# Minibinder mutations at a YgjP-like metallopeptidase interface

The target was the YgjP-like metallopeptidase domain-containing protein from Corynebacterium.

Target sequence: MAPSFRSHAIDPQRLAYEVQEELAARLSPEVTAATVPPVTIRLSTRRKKTVAVREEGEGFLVMSPAAIGEAELRRISVELVGKALKSRRQTLGNRELAERAVQLNDKYLGGRATVGEIKFVTNMNTRWGSCSVQSKRIRIAHQLQEVPGYVLDAVIIHELIHTFVPNHGPEFRKWEARTPQLEKAQGYLEAFKRWGMRD

Starting minibinder: MSVKEKIEKLKKILDFLKNVNKDTFEEEADKFVIKEFPPGVLSPGGDDAVDMLFHYGQDDVDYAIKYFEKELKEKEKELQ

This is the structural model for those sequences.
């Protein structure tokens, strides 16, 4: 079938705004395009076939071949900027996670833990957290961004104890027992793994 | 979990560690755990052995092997 000749040259500024509107709608009906970081779309006759996104200032730059359909560019832009925005929001959550780890260390562990790198991760499917023994890097399953604070705290405290207690012996259990609402948090996590996680 | 079941689990972990590609440890460890140890009651850090597998193995597979060999030896003594 011959393509429609009613197609216009892509207006990058208009399309970028429409991408921002679609992303805002996916977050919440109450979120507006103004709350999504700015999107810039740049078309290039030199660019081959791949659409790409990168951070630019406070927002995102979509780099696209000029020989692309508007509908295809919109779909790809929403997908790529959406993924990039999710990654950036996780980074902001990591700053808050690190601050919370410091507070929990001081309050429940007497400041004994090494509070180093701590991050939410998306590739953790067999446990809620981990702490690397030598690097002291703590990783927390990203799904725990959705749980009550006392549940998240229990996992953070567990991993913090790993930075100064080498094994799961009586000493580890002694420190872990300081965790507020530990049994309740464990029950929540058991149920959450079975029923609370989508895909 | 019985002492015998714990010993079998440790042996499986050691076999995995001795054969794992260190460069892809986390991916391979996740697949190993899903395949060999079905879900059960979880603590905040998960199963003790799985927790320690990632705790040591992420940074130093050789050290993880030494750790689990020591654990296996201690558990085998409990059967005697």
């Amino acid at each position: 079938m011959a393509p429609s000749f009613r197609s216009h040259a892509i207006d990058p500024q208009r399309l970028a705004y429409e991408v921002q509107e679609e992303l805002a709608a996916r977050l919440s009906p109450e979120v507006t395009a103004a709350t999504v970081p700015p999107v810039t779309i740049r078309l290039s006759t030199r660019r081959k076939k791949t659409v790409a996104v990168r951070e630019e200032g406070e927002g995102f730059l979509v780099m696209s071949p000029a020989a692309i359909g508007e509908a295809e560019l919109r779909r790809i832009s929403v997908e790529l900027v959406g993924k990039a925005l999710k990654s950036r929001r996780q980074t902001l959550g990591n700053r808050e996670l690190a601050e919370r780890a410091v507070q929990l260390n001081d309050k429940y562990l007497g400041g004994r833990a090494t509070v180093g790198e701590i991050k939410f991760v998306t590739n953790m499917n067999t446990r809620w957290g981990s702490c690397s023994v030598q690097s002291k890097r703590i990783r927390i399953a990203h799904q725990l961004q959705e749980v009550p604070g006392y549940v998240l705290d229990a996992v953070i405290i567990h991993e913090l104890i790993h930075t100064f207690v080498p094994n799961h012996g009586p000493e580890f259990r002694k420190w872990e027992a300081r965790t507020p609402q530990l049994e309740k948090a464990q029950g929540y996590l058991e149920a959450f793994k079975r029923w609370g996680m989508r895909d | 979990m019985s002492v015998k079941e714990k010993i079998e689990k440790l042996k499986k972990i050691l076999d995995f560690l001795k054969n794992v590609n260190k460069d892809t440890f986390e991916e391979e460890a996740d697949k190993f755990v899903i395949k060999e140890f079905p879900p059960g009651v979880l603590s905040p850090g998960g199963d003790d052995a799985v927790d320690m597998l990632f705790h040591y193995g992420q940074d130093d597979v050789d050290y993880a092997i030494k750790y689990f060999e020591k654990e296996l030896k201690e558990k085998e003594k409990e059967l005697q």

All structures and effects of mutations were inferred from computational predictions, not measured.

## p.Val33Trp + p.Tyr56Pro + p.Asp59Pro

In mutant p.Val33Trp + p.Tyr56Pro + p.Asp59Pro, predicted binding was diminished. Binder Val33 had rested against target Thr126, Tyr56 against target Val133, and Asp59 against target Ser132 and Gln134. The mutant could not be placed reliably. Two prolines may have disrupted helix 3, although no mutation was isolated. The starting design remained the incumbent.

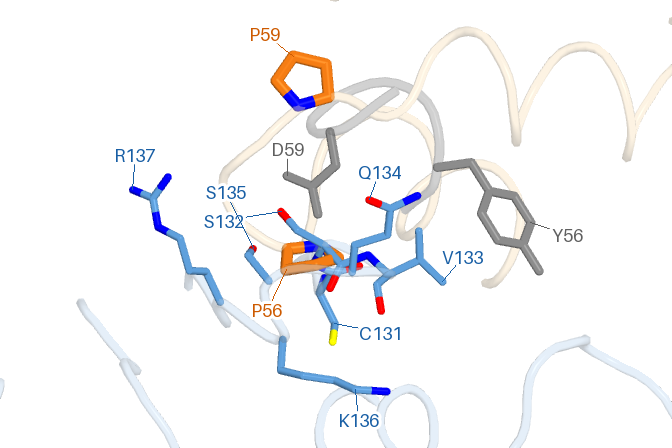
Mutations p.Asp59Pro + p.Tyr56Pro overlaid on the earlier pose, with old side chains gray, new ones orange and target Cys131 to Arg137 blue. Only one of the repeated predictions is pictured each time, with dashes for its possible hydrogen bonds; the text follows the consensus of the predictions, so the two can differ.

## p.Tyr56Leu + p.Tyr67Asn

With p.Tyr56Leu + p.Tyr67Asn, modelled binding went down. Binder Tyr56 had contacted target Val133 and hydrogen-bonded to the target's Pro166 backbone, while binder Tyr67 grazed target Asn167. No dependable pose emerged. Leucine lacks tyrosine's hydroxyl, which may have mattered, but either mutation could have been responsible.

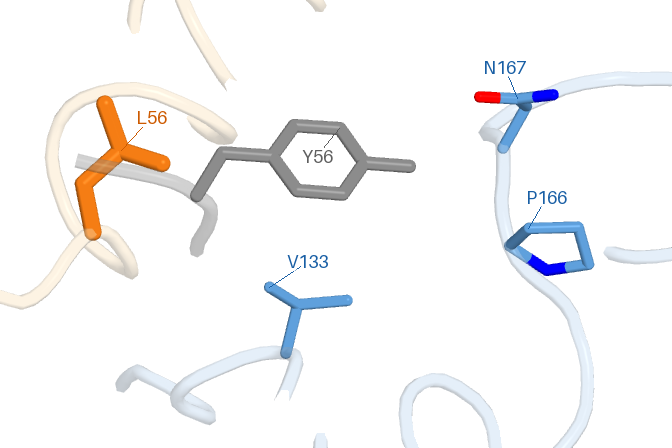
Mutation p.Tyr56Leu overlaid on the earlier pose, beside target Val133, Pro166 and Asn167.

## p.Tyr63Leu

Checked in silico, p.Tyr63Leu looked like a large upgrade and became the incumbent. On binder helix 4, Tyr63 had made no lasting contact, and leucine only brushed target Gln134. Elsewhere, binder Met52 gained contact with target Asn167, and binder His55 gained packing and a hydrogen bond with target Pro166. The benefit was probably indirect, perhaps a better seating of helix 3.

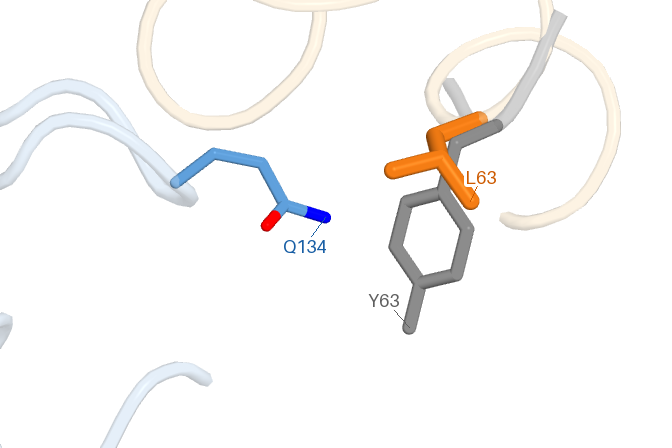
Mutation p.Tyr63Leu beside target Gln134.

## p.Glu26Gln + p.Pro44Ala + p.Tyr56Gly

When the binder carried p.Glu26Gln + p.Pro44Ala + p.Tyr56Gly, its predicted affinity fell sharply, and its placement became uncertain. Binder Glu26 had formed a salt bridge with target Arg139, and binder loop residue Pro44 had occupied a pocket of target Ala154, Val155, His158, Gln186 and Leu189. A charge, nonpolar bulk and the Tyr56 ring disappeared together, obscuring their separate costs.

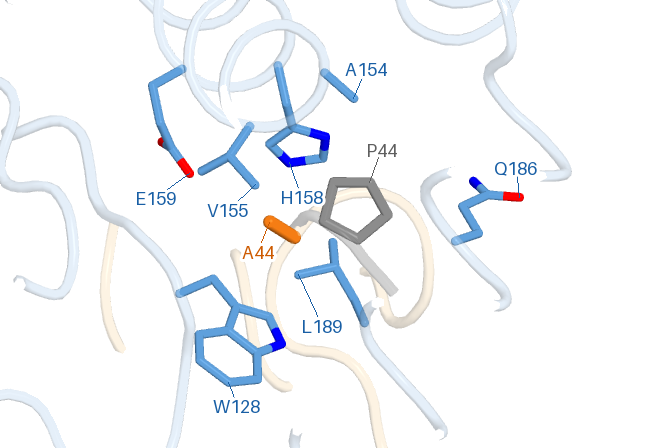
Mutation p.Pro44Ala among target Ala154, Val155, His158, Gln186 and Leu189.

## p.Asp59Pro

The p.Asp59Pro mutant was predicted to bind far less tightly than the incumbent. On helix 3, Asp59 had hydrogen-bonded to the target's Gln134 and Ser135 backbone and Ser135 side chain, and paired with target Arg137. Proline merely skimmed this loop, and binder Gln58 lost its bond to target Ser132. Removing the carboxylate likely released an anchor, and proline may also have strained the helix.

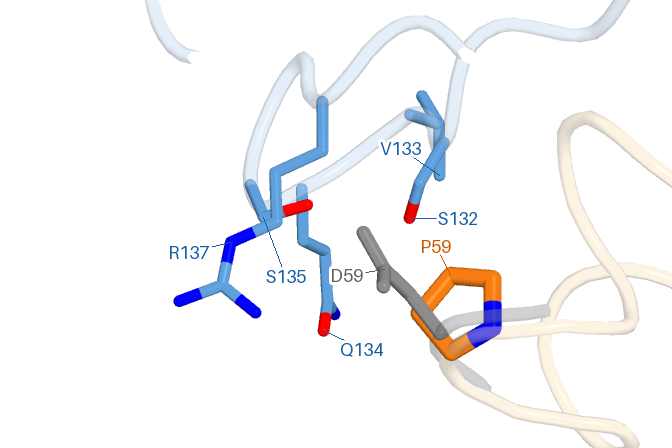
Mutation p.Asp59Pro beside target Ser132 to Ser135 and Arg137.

## p.Tyr56His

Mutation p.Tyr56His merited a look because it impaired computed binding. Histidine kept the incumbent's hydrogen bond to target Asn167 but lost the packing against target Val133, whose backbone now bonded to binder Asp59. The larger tyrosine ring apparently supplied nonpolar contact that hydrogen bonding did not replace.

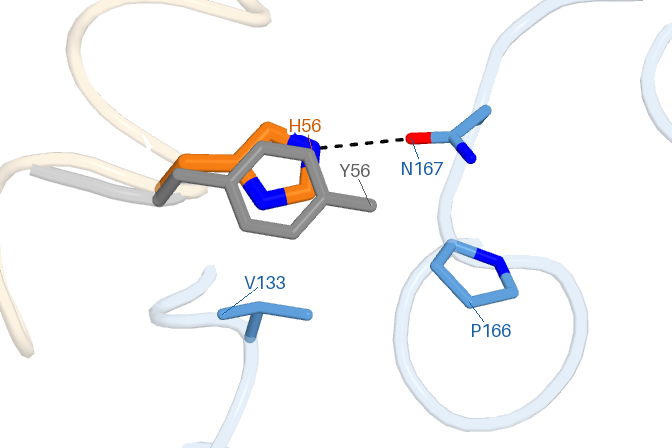
Mutation p.Tyr56His beside target Val133, Pro166 and Asn167.

## p.Val41Glu + p.Pro44Ile

In mutant p.Val41Glu + p.Pro44Ile, predicted binding was preserved. Binder Glu41 gave up valine's contact with target Thr126, while Ile44 met the same pocket residues as proline. The pocket seemed to accept another nonpolar shape, although opposing effects could have cancelled. Neither mutation was carried forward.

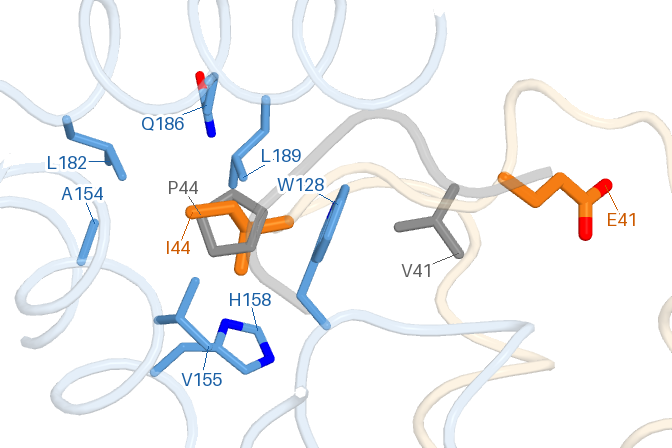
Mutations p.Pro44Ile + p.Val41Glu with target Trp128, Val155, His158 and Leu189.

## p.Pro44Asn + p.Gln58Glu + p.Leu63Glu

With p.Pro44Asn + p.Gln58Glu + p.Leu63Glu, modelled binding went down. Binder Asn44 lost the pocket packing, only grazing target Trp128 and Leu189, and binder Glu63 lost leucine's light contact with target Gln134. Binder Glu58 gained salt bridges to target Arg127, Arg137 and Arg139. These apparently could not offset the losses, plausibly because polar asparagine suited the largely nonpolar pocket poorly.

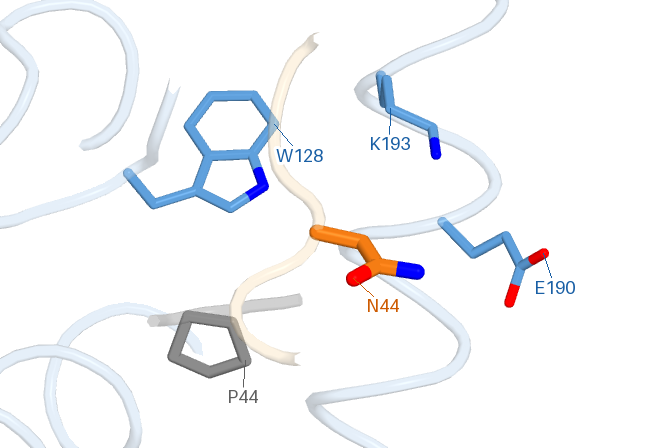
Mutation p.Pro44Asn near target Trp128, Glu190 and Lys193, with the old binder overlaid on the new pose.

## p.Phe54Tyr

Checked in silico, p.Phe54Tyr looked like a wash and was not kept. Either ring on helix 3 lay against target Arg127, and tyrosine added a hydrogen bond to target Thr126. That bond may only have repaid the cost of taking the hydroxyl out of water.

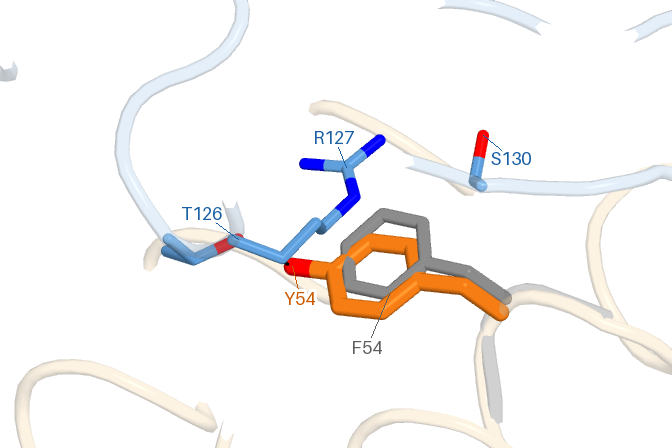
Mutation p.Phe54Tyr beside target Thr126, Arg127 and Ser130.

## p.Asp30Asn + p.Met52Gln

When the binder carried p.Asp30Asn + p.Met52Gln, its expected affinity fell. On helix 2, Asn30 still bonded to target Thr126, but the salt bridge to target Arg127 became a hydrogen bond. On helix 3, Gln52 exchanged methionine's packing against target Asn167 and His168 for hydrogen bonds to target Pro166 and Asn167. Lost charge, lost packing or both could have accounted for the decline.

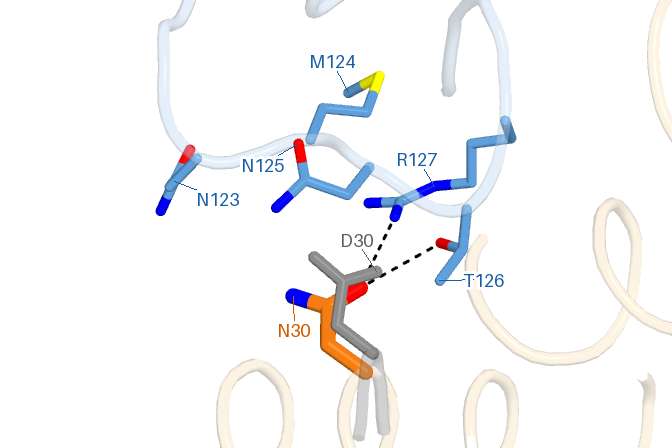
Mutation p.Asp30Asn beside target Asn123 to Arg127.

## p.Val41Tyr + p.Phe54Leu + p.His55Ser

The p.Val41Tyr + p.Phe54Leu + p.His55Ser mutant was predicted to bind far less tightly than the incumbent, and yielded no trustworthy complex. Binder Val41 and Phe54 had touched target Thr126 and Arg127, respectively. Binder His55 had nestled among target Cys131, Val133, His162 and Pro166, bonding to the backbone there. Serine was probably too short to substitute, though the other mutations may have contributed.

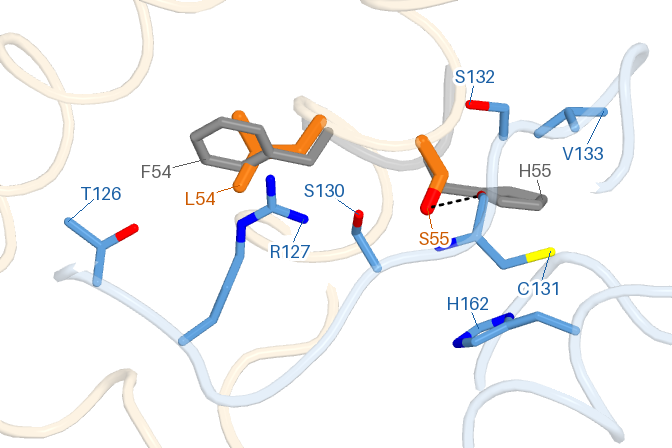
Mutations p.His55Ser + p.Phe54Leu beside target Arg127, Cys131, Val133 and His162.

## p.Asp30Ala

Mutation p.Asp30Ala was informative because it impaired predicted binding on its own. Alanine lost both the hydrogen bond to target Thr126 and the salt bridge to target Arg127, leaving only a glancing contact with the threonine. Like the asparagine mutant, it suggested that this loop preferred an acidic partner.

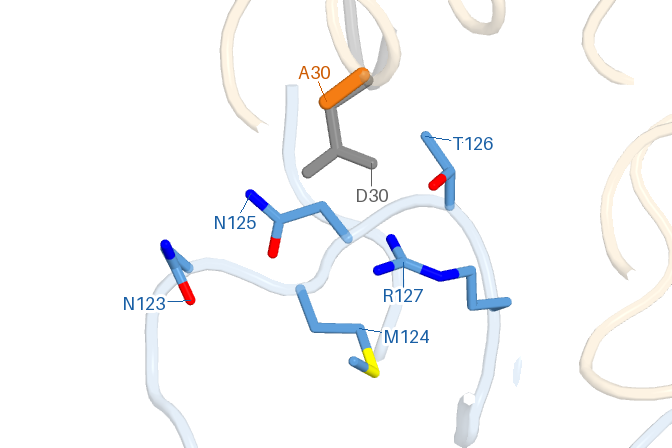
Mutation p.Asp30Ala beside target Asn123 to Arg127.

## p.Asp51His

In mutant p.Asp51His, computed binding was diminished. Binder Asp51 had hydrogen-bonded to target His158, His162 and His168, despite lying near the like-charged target Glu159. Histidine leaned on the latter two histidines and bonded to the target's Pro166 backbone instead, while binder His55 lost some packing. The compact carboxylate seemed to fit this cluster better than another ring.

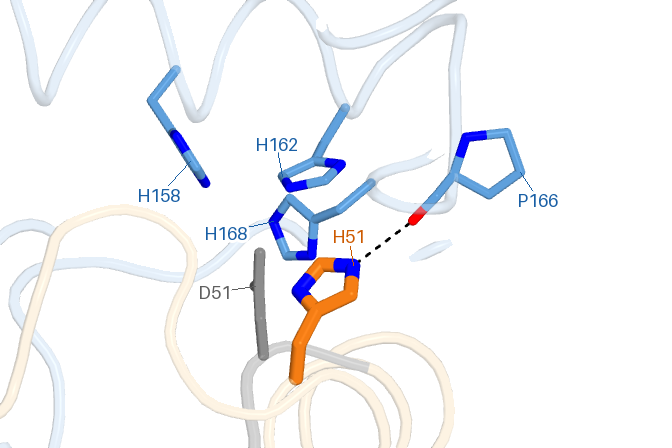
Mutation p.Asp51His among target His158, His162, Pro166 and His168.

## p.Asp30Glu + p.Gly40Glu + p.Asp60Asn

With p.Asp30Glu + p.Gly40Glu + p.Asp60Asn, modelled binding went up, and all three entered the incumbent. Binder Glu30 kept the bonds to target Thr126 and Arg127, added packing against that threonine and reached the target's Asn125 backbone. In the binder's loops, Glu40 made no steady contact, Asn60 brushed target Gln134, and Pro39 now met target Lys193. The longer acid at position 30 offered a plausible but unisolated explanation.

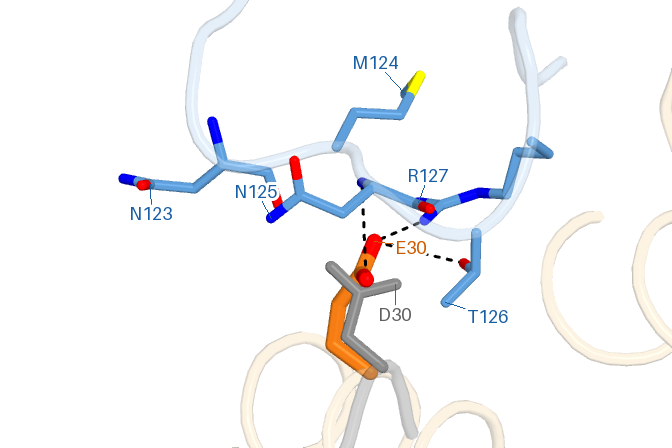
Mutation p.Asp30Glu beside target Asn123 to Arg127.

## p.Pro44Phe + p.Asp48Gly

Checked in silico, p.Pro44Phe + p.Asp48Gly looked like an upgrade, and both were carried forward. Binder Phe44 retained proline's pocket contacts except target Leu182. Binder Gly48 surrendered a hydrogen bond to target His168 and a salt bridge to target Arg173, while the backbone of binder Pro39 and Val41 gained bonds to target Lys193. Fuller pocket occupancy, a freer loop or both may have helped.

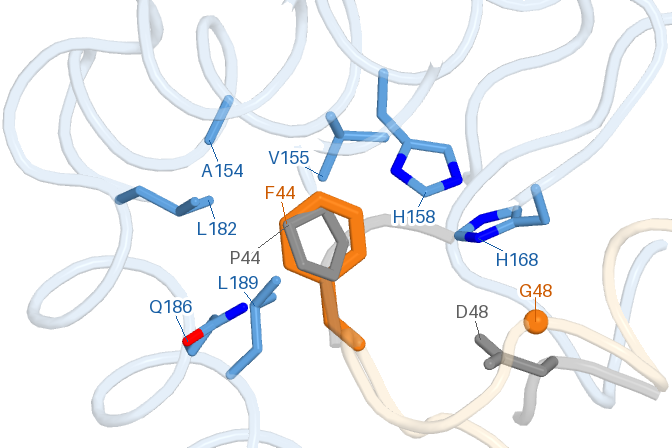
Mutations p.Pro44Phe + p.Asp48Gly with target Val155, His158, His168 and Leu189.

## p.Glu26Leu + p.Phe44Tyr

When the binder carried p.Glu26Leu + p.Phe44Tyr, its predicted affinity fell. On helix 2, Leu26 lost the salt bridges to target Arg127 and Arg139. Binder Tyr44 bonded to target Glu159 and touched target Trp128 but left target Ala154 and Gln186. Either the missing charge or the shifted ring could have been costly.

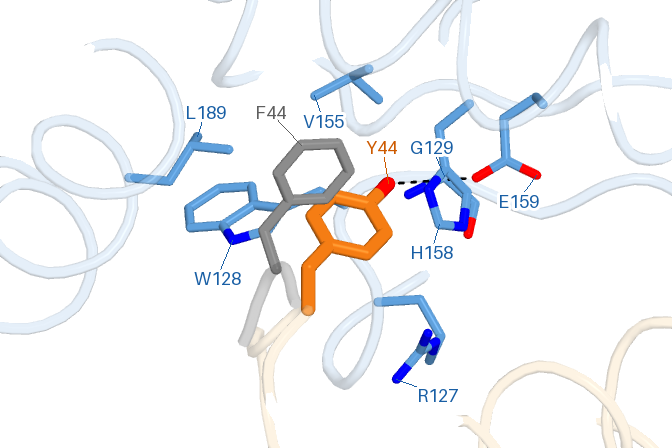
Mutation p.Phe44Tyr among target Trp128, Val155, His158, Glu159 and Leu189.

## What the predictions favored

The best design carried p.Asp30Glu + p.Gly40Glu + p.Pro44Phe + p.Asp48Gly + p.Asp60Asn + p.Tyr63Leu. It was predicted to bind far better than the start, with a confidently modelled interface.

Final sequence: MSVKEKIEKLKKILDFLKNVNKDTFEEEAEKFVIKEFPPEVLSFGGDGAVDMLFHYGQDNVDLAIKYFEKELKEKEKELQ

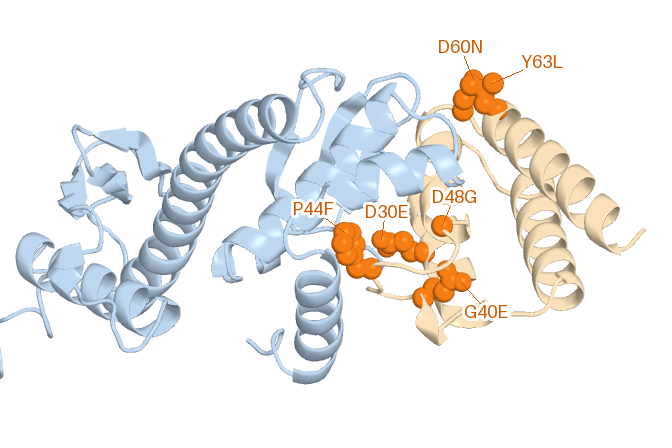
The final complex, with the target pale blue, the binder pale orange and side chains differing from the start as orange spheres.

The predictions favored a binder whose helix 3 offered Asp51 to the target's histidine cluster, Tyr56 to target Val133 and Asp59 to the target's Gln134–Ser135 backbone. Binder His55 sat centrally but was only tested in combination. Position 54 accepted phenylalanine or tyrosine, and position 63 strongly favored leucine over tyrosine.

On helix 2, the predictions favored an acid at position 30 and, less certainly, at 26, facing the target's arginines. In the following loop, the unmutated Leu42 contacted the target broadly, and position 44 fared best with proline, isoleucine or phenylalanine. Alanine, asparagine and tyrosine there appeared only in poorer combinations. The predictions disfavored proline in helix 3 and loss of the anchoring acids, and extra polar bonds did not reliably make up for lost packing.